The binder covered a patchwork of loops, strands and short helices on the beta subunit of phenylalanine-tRNA ligase from Gemmatimonadota. This surface mixed exposed backbone and hydrophobic patches with charged side chains, and extended onto a proline-rich tail.

The target sequence, possibly a single domain of the protein, was: MNVSQLVLRHRIPTLPDDAEQIAAHLTEAGYEGVRIVPLAELLKPIVVARVEEVTQHPNADRLRICVVNDGGEQPLQIVTGAPNVRAGAYYPVVRTGVTLPNGTKIKRGKLRGEESQGMLGSADELELGTDHAGLMELQGEPAPGTPIVEVIPTPGVVFVMDGKDTLDDVIRKLGGEVPDPPAAAE

The starting design, a 63-residue minibinder with three helices, was: SIYERNKALAEIDEIKDLVDEGKIEEAHEKLIELAYEYAIDLRDDPYGREAYEEQKEKIEKNR

Predicted starting complex, target first:
Amino acid sequence: MNVSQLVLRHRIPTLPDDAEQIAAHLTEAGYEGVRIVPLAELLKPIVVARVEEVTQHPNADRLRICVVNDGGEQPLQIVTGAPNVRAGAYYPVVRTGVTLPNGTKIKRGKLRGEESQGMLGSADELELGTDHAGLMELQGEPAPGTPIVEVIPTPGVVFVMDGKDTLDDVIRKLGGEVPDPPAAAE
Amino acid sequence: SIYERNKALAEIDEIKDLVDEGKIEEAHEKLIELAYEYAIDLRDDPYGREAYEEQKEKIEKNR
């Protein structure tokens, strides 16, 4: 299981800034096999893409179909629910088969009948921020296919450890607050 | 995550289809299932939550 330094410090502001001290807190909480992995290493397979076209998904109100130039010979089709996606803009692209820093593997699939060959990334998915609203727009028109670690700062670490706890479970064990989900409130 | 948002939005549009067809009780059952499956994503994603709440409001007005 993977948990980022940035997310832990955001959710538990009383944690120390130092990665080794956070790893010690995880070990004290009962997690085994705690390793510190640089975020930059986990982001290496993530590249710059330019969105060439955006069209409305014919069968989904809040999904868009994007023609995505990832620097390859063939463009990708990517379906996204990101409200800020626009043609001519540059975003991180996570190709199918690539694993996010949290351990999620991106798979090829269909969304309401339209194929999606990857994912356009947000700051929170890349462990570079806590923004959930939209895609992480890259500045300076970097060449598609360029690794994002060469374009933007990728500070911090991810803690890799044994087990199957959720992020919320980790937050609770470290003494942090976990809000109720909407389904629990209903 | 936007990855989970994309999936939730696709399922919300299936619920919208049921509402548009007048199948309000079936839409309600699916809305409850969706809320349970994506509870954390709906907590942490205002955009996905807005789409969810839009269908919830329509269902409640028609029950």
């Amino acid at each position: 299981m993977n948990v980022s330094q940035l997310v832990l410090r955001h959710r538990i502001p009383t944690l120390p800034d130092d990665a080794e001290q956070i790893a010690a807190h995880l070990t004290e909480a009962g997690y085994e096999g705690v390793r510190i992995v640089p975020l930059a290493e986990l982001l290496k397979p993530i590249v710059v893409a330019r969105v060439e076209e955006v069209t409305q998904h014919p069968n989904a109100d809040r999904l868009r179909i994007c023609v995505v130039n990832d620097g390859g010979e063939q463009p990708l089709q990517i379906v996204t629910g990101a409200p800020n996606v626009r043609a001519g803009a540059y975003y991180p692209v996570v190709r199918t088969g690539v694993t996010l820093p949290n351990g999620t593997k991106i798979k090829r699939g269909k969304l309401r009948g339209e194929e999606s060959q990857g994912m356009l990334g947000s700051a929170d998915e890349l462990e570079l921020g806590t923004d959930h609203a939209g895609l992480m727009e890259l500045q300076g028109e970097p060449a598609p296919g360029t690794p994002i670690v060469e374009v933007i700062p990728t500070p911090g670490v991810v803690f890799v450890m044994d087990g199957k706890d959720t992020l919320d479970d980790v937050i609770r064990k470290l003494g942090g607050e976990v809000p109720d989900p909407p389904a629990a409130a209903e | 995550s936007i990855y989970e948002r994309n999936k939730a939005l696709a399922e919300i549009d299936e619920i919208k289809d049921l509402v548009d067809e007048g199948k309000i009780e079936e839409a309600h059952e699916k809305l409850i299932e969706l809320a349970y499956e994506y509870a954390i994503d709906l907590r942490d994603d205002p955009y996905g939550r807005e789409a969810y709440e839009e269908q919830k409001e329509k269902i409640e007005k028609n029950r």

All structures and binding outcomes here were computed, and none was measured. Each mutant was built on the best design so far, which I call the template.

The first mutant was K7->R/L9->I/A10->S, all in the binder's first helix. K7 had grazed target L111, L9 had rested against target R62, L63 and G81, and A10 against target R112. Think of this combination as a large downgrade to predicted binding. It could not be placed reliably on the target, so there were no new contacts to interpret and no way to assign blame.

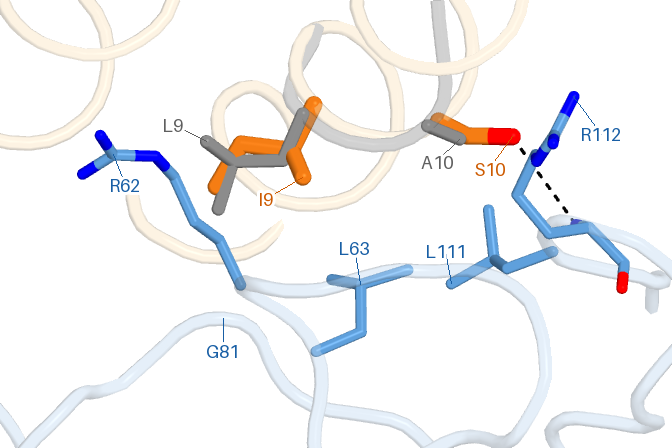
L9->I and A10->S near target R62, L63, G81 and R112, with old side chains gray, new ones orange and target residues blue. Dashes in these pictures mark polar contacts in a single prediction; the text goes by what most predictions agree on, which may be fewer bonds.

Next came D13->Q/H28->Y/E37->K. In the first helix, D13 had touched target A60 and R112 and hydrogen-bonded to the backbone of target D61, close to that residue's negative charge. H28 and E37, in the second helix, had no steady partners. The computed verdict was improved binding, and this became the template. Q13 kept the old contacts without the charge, Y28 bonded to the backbone of target E186, and K37 stayed free. Relief of repulsion was a plausible cause, though no edit was isolated.

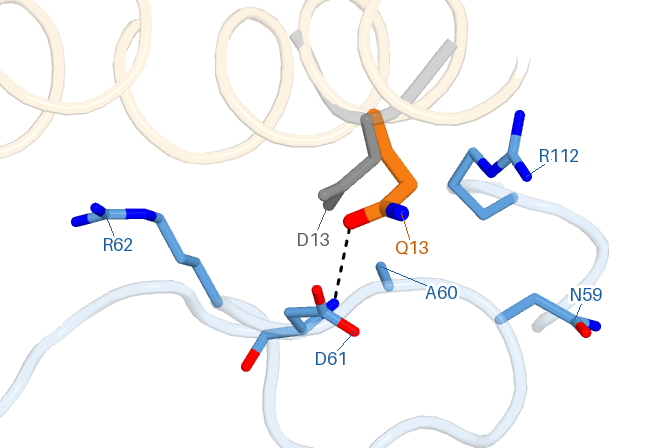
D13->Q beside target A60, D61 and R112.

D44->G removed a second-helix side chain that had leaned on target H132. In this mutant the modelled interaction was weakened, and the template stayed. G44 made a backbone hydrogen bond to H132, but I suspect that glycine's flexibility loosened the end of the helix.

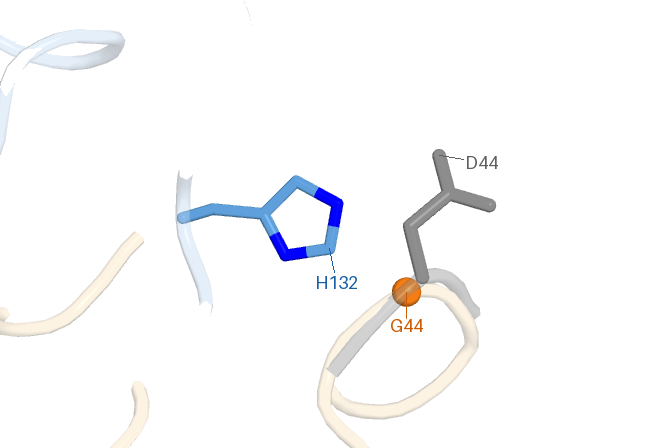
D44->G beside target H132.

N6->T changed a first-helix residue that had sat against target T80 and hydrogen-bonded to the backbone of target G81. According to the prediction, it made the binder better at holding the target, and it was carried forward. Threonine kept both contacts and added target V79, while binder R5 gained a bond to the G81 backbone. Its hydroxyl and methyl probably suited a spot offering both polar backbone and a little hydrophobic surface.

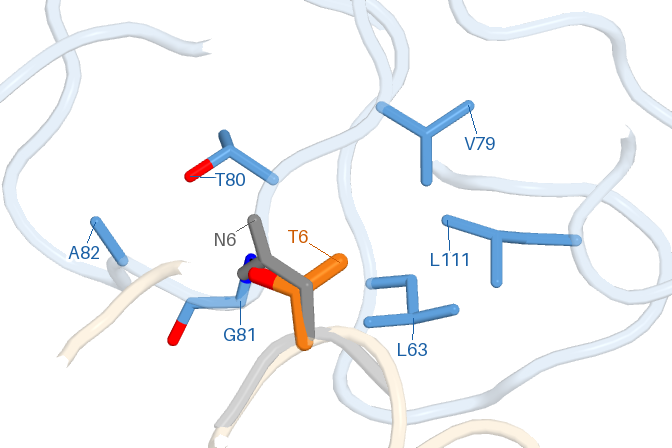
N6->T among target V79, T80 and G81.

I2->S/K37->D/R43->G spanned two helices. I2 had nestled among target A82, S122, G134 and L135, K37 had been free, and R43 had formed a salt bridge with target D168, near target R11. Predicted binding strength seemed lower than for the template, which was retained. S2 kept only a backbone bond to target E125, and neither D37 nor G43 made steady contact. Losing either the hydrophobic packing or the salt bridge could have been responsible.

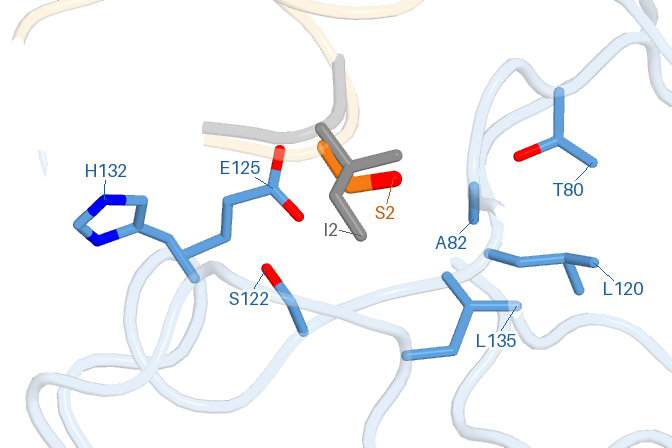
I2->S near target A82, S122, E125 and L135.

I2->W put a much larger side chain into that same niche at the start of the first helix. Given this edit, predicted binding dropped, and isoleucine stayed. Tryptophan reached target G81, P83, H132 and A133 but left S122, and binder R5 lost its bonds to the backbone of target G81 and A133. The ring apparently gained its contacts at a neighbour's expense.

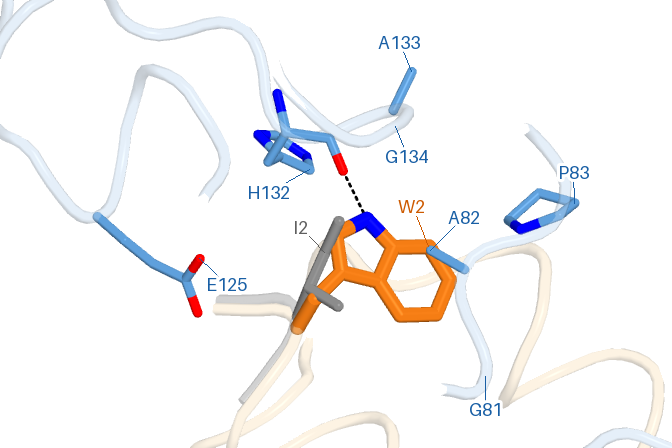
I2->W near target G81, P83, H132 and A133.

E4->M/G48->A altered residues in the first and third helices, neither in steady contact with the target. Think of the pair as an upgrade to predicted binding, and both edits entered the template. The new residues made no steady contact either, although binder R43 gained a bond to the backbone of target P179 and contact with target P181. Methionine and alanine both favor helices, so the effect may have been indirect, but the contacts did not settle it.

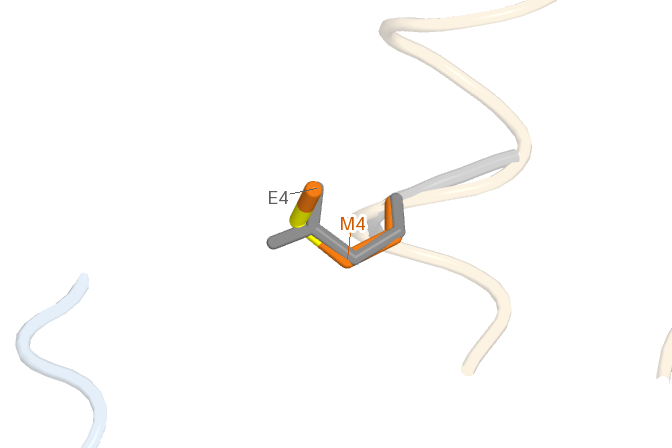
E4->M, with no target residue close enough to draw.

In A39->Y/R43->F/Y47->Q, the old A39 had touched target P181, R43 had bridged to target D168 and lain along the tail from P179 to P182, and third-helix Y47 had met target P83. The predicted verdict was reduced binding, so the template held. Y39 spread along target P181 to A184 and Q47 still met P83, but F43 retained only P182. The extra aromatic packing perhaps could not replace arginine's polar contacts.

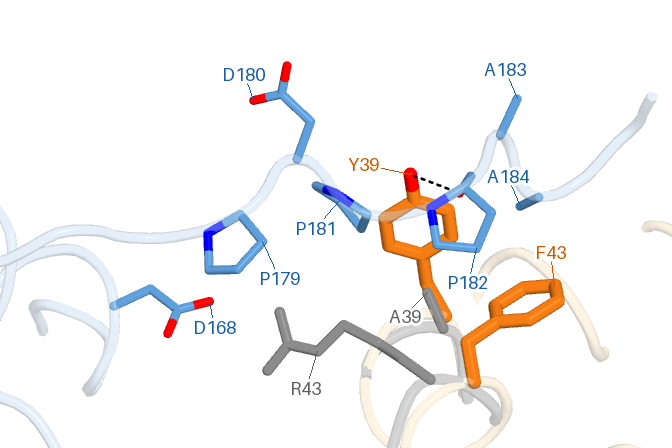
R43->F and A39->Y near target D168 and P179 to A184.

E54->N neutralized a third-helix residue that had formed a salt bridge with target R62. In this mutant the computed interaction was essentially preserved, and the template was unchanged. N54 only brushed R62, while binder Y47 gained a backbone bond to it. The bridge looked dispensable, possibly because binder E50 also paired with that arginine.

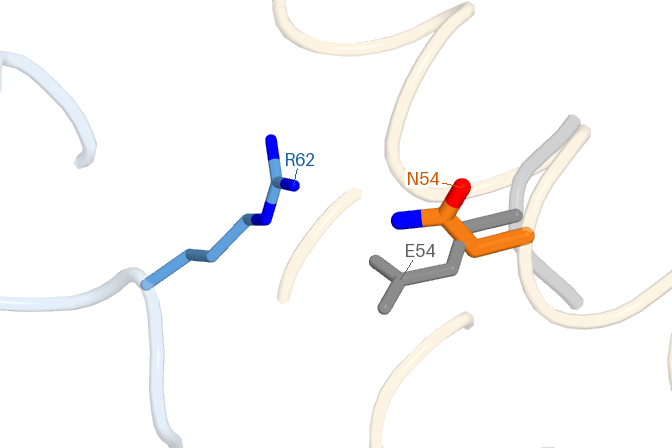
E54->N beside target R62.

Y3->F/T6->I removed two hydroxyls from the first helix. Y3 had lain against target T104, I106 and M119 and bonded to the backbone of K107, while T6 had engaged target V79, T80 and G81. According to the prediction, the pair made the binder much worse at holding the target, and it was dropped. F3 kept the packing but lost the K107 bond. I6 touched target T80 and L111, and both it and binder R5 lacked the bonds to G81. Those hydrogen bonds probably mattered, though the two edits could not be separated.

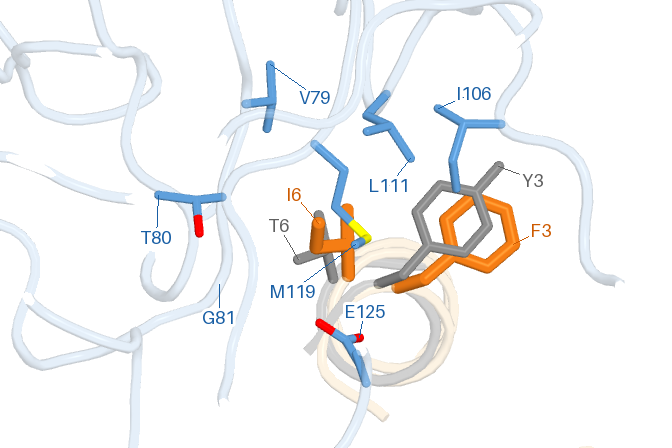
Y3->F and T6->I near target T80, G81, I106, L111 and M119.

E50->R reversed the charge of the other third-helix glutamate paired with target R62. Predicted binding strength seemed about level with the template, which stayed. R50 hardly reached R62, so it may have avoided repulsion by keeping its distance. This bridge also appeared individually expendable.

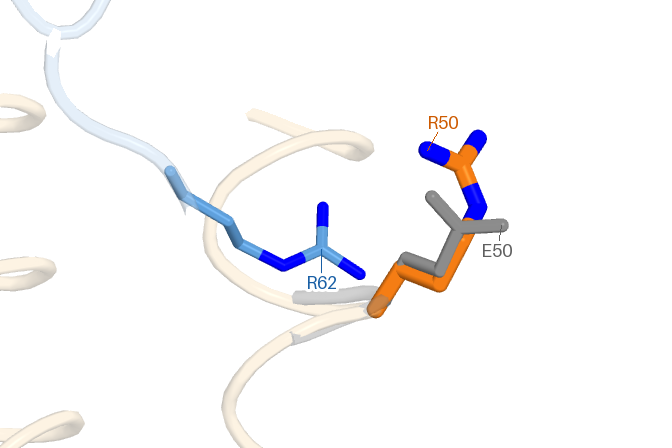
E50->R beside target R62.

D44->E lengthened an acid that, in this template, only skimmed target H132. Given this edit, modelled binding stayed about level, and aspartate was kept. E44 made a backbone bond to H132, while binder R43 lost its bond to target P179 and its contact with P181. Glycine had made the same H132 bond and fared worse, suggesting that helix stability counted for more here.

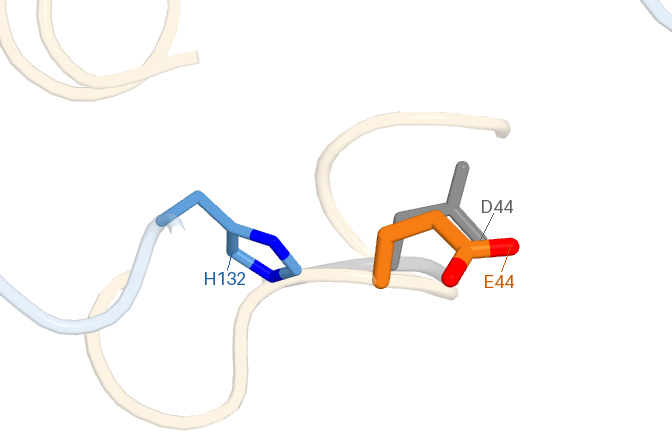
D44->E beside target H132.

K7->V/Q13->I/R43->T introduced three beta-branched residues. K7 had been at the edge of target L111, Q13 had engaged target A60, D61 and R112, and R43 had held target D168 and the tail. Think of this set as a severe downgrade to predicted binding, with nothing carried forward. No trustworthy bound arrangement emerged, so blaming lost polar contacts at binder positions 13 and 43 remained a guess.

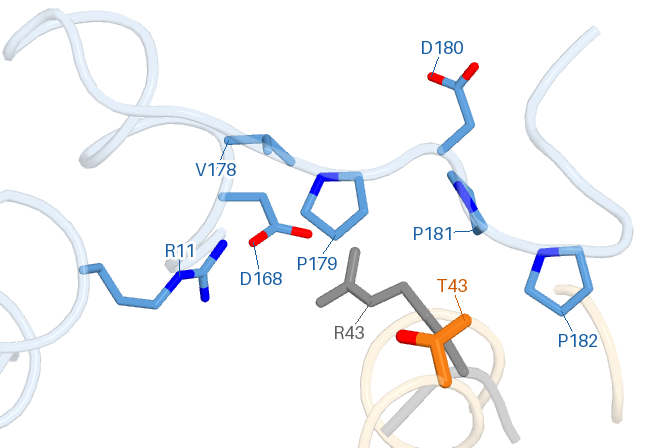
R43->T near target R11, D168 and P179 to P182.

S1->N/E14->Q/K16->E changed the binder's N-terminus and first helix. S1 had hydrogen-bonded to target E125, E14 had leaned on target R112, and K16 had formed a salt bridge with target D61. The verdict was reduced binding in the prediction, and the template stood. N1 made a backbone bond to target D124, Q14 scarcely met R112, and E16 placed a negative charge beside D61. The bridge from binder E50 to target R62 also disappeared. Turning attraction into repulsion at position 16 seemed the likeliest cost.

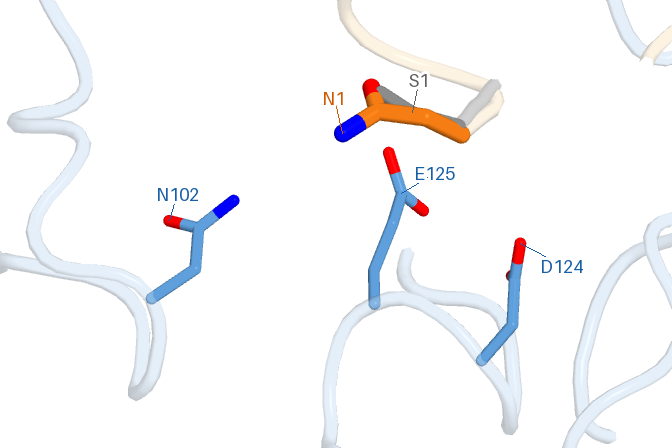
S1->N near target D124 and E125.

K7->L/Y36->E/P46->S edited each helix once. K7 and Y36 had made glancing contact with target L111 and A184 respectively, and P46 had no steady partner. In this mutant the predicted interaction was roughly preserved, and the edits were not adopted. L7 still only grazed L111, and E36 and S46 had no steady contacts, as one would expect of peripheral positions.

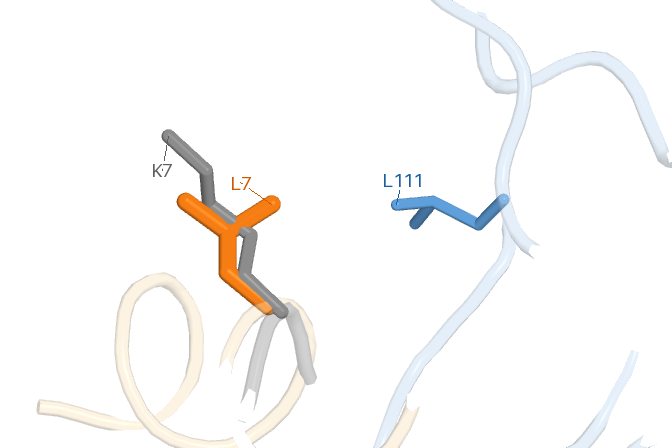
K7->L beside target L111.

In R5->T/D17->T/A39->V, the old R5 had bonded to the backbone of target G81 and H132, D17 had bridged to target R112, and A39 had touched target P181. According to the prediction, these edits left the binder far worse at holding the target, and they were discarded. V39 kept its contact, but both threonines disengaged, and binder Y3 and T6 lost target T104 and V79 respectively. Threonine presumably lacked the reach of arginine and the charge of aspartate, loosening the first helix.

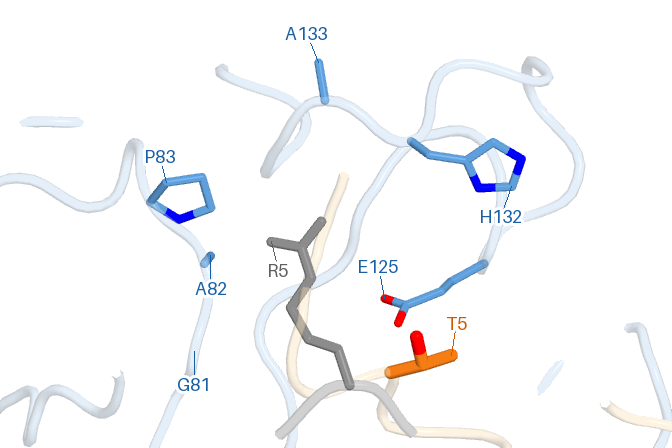
R5->T near target G81, H132 and A133.

Q13->E/R43->M/Y47->D replaced the binder's partners for target D61, D168 and P83 respectively. Given these edits, predicted binding dropped sharply, and the template remained. E13 brought back a like charge beside D61 and lost the backbone bond, while binder K16 lost its bridge there. M43 touched target P181 and P182 but could not pair with D168. A new salt bridge from D47 to target R62 apparently did not compensate.

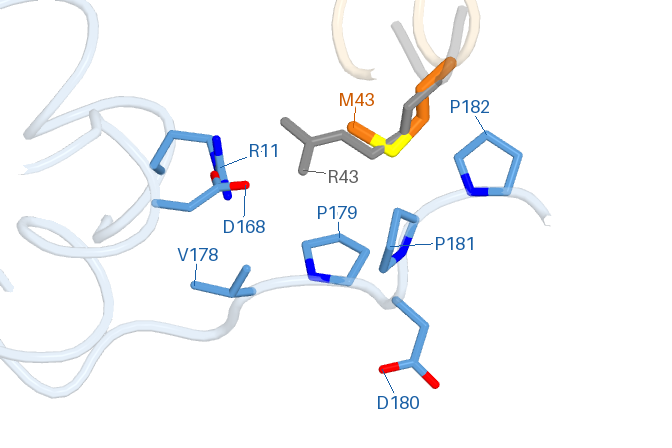
R43->M near target D168, P181 and P182.

T6->Q/L9->W enlarged neighbours on one face of the first helix, where T6 had met target V79, T80 and G81, and L9 had met target R62, L63 and G81. Computed binding strength seemed far lower than for the template, which was kept. Q6 bonded to the backbone of V79 and G81, and W9 retained leucine's partners. However, binder S1 and R5 lost their bonds to target E125 and G81, and binder Y3 left target T104. The added bulk may have shifted the helix.

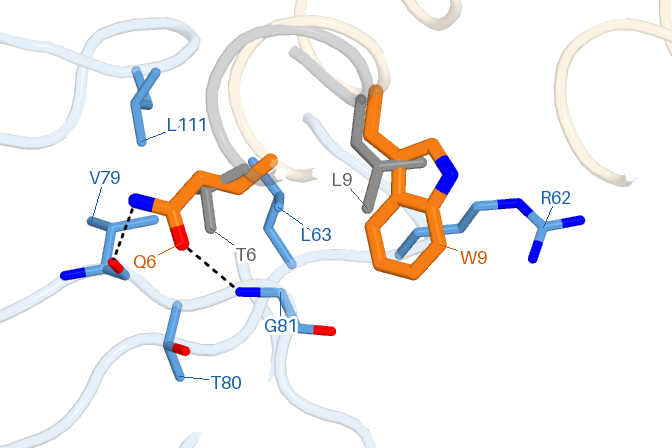
T6->Q and L9->W near target R62, L63, V79 and G81.

The best design overall carried E4->M/N6->T/D13->Q/H28->Y/E37->K/G48->A. It was predicted to bind far better than the start, with a confidently modelled interface, although Y28 no longer made a steady contact. Its sequence was: SIYMRTKALAEIQEIKDLVDEGKIEEAYEKLIELAYKYAIDLRDDPYAREAYEEQKEKIEKNR

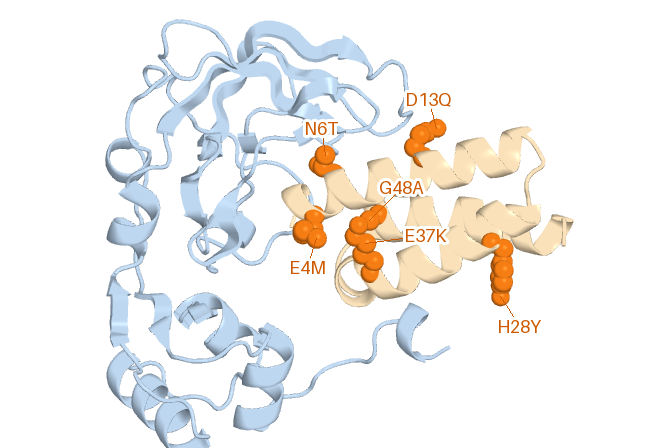
The final complex, with the target pale blue, the binder pale orange and side chains that differ from the start as orange spheres.

The predictions favored a closely seated first helix that hydrogen-bonded to exposed target backbone. The clearest evidence came from single edits: a small polar threonine at binder position 6, against target V79 to G81, and isoleucine rather than tryptophan at position 2. Combined edits suggested keeping tyrosine at 3 for both ring and hydroxyl, a long hydrogen-bond donor such as arginine at 5, and a moderately sized leucine at 9. They also pointed to neutral glutamine at 13 and a positive charge at 16 beside target D61, and an acid at 17 facing target R112.

Beyond that helix, the predictions favored arginine at binder position 43, linking target D168 to the proline-rich tail. Every mutant lacking it fared worse, though each carried other edits too. Either third-helix salt bridge to target R62 could be given up alone, and peripheral positions such as 36 and 46 tolerated the changes tried. What the predictions argued against was extra bulk under the first helix, acids near target D61, glycine at binder position 44, and trading hydrogen bonds to target backbone for hydrophobic contact alone.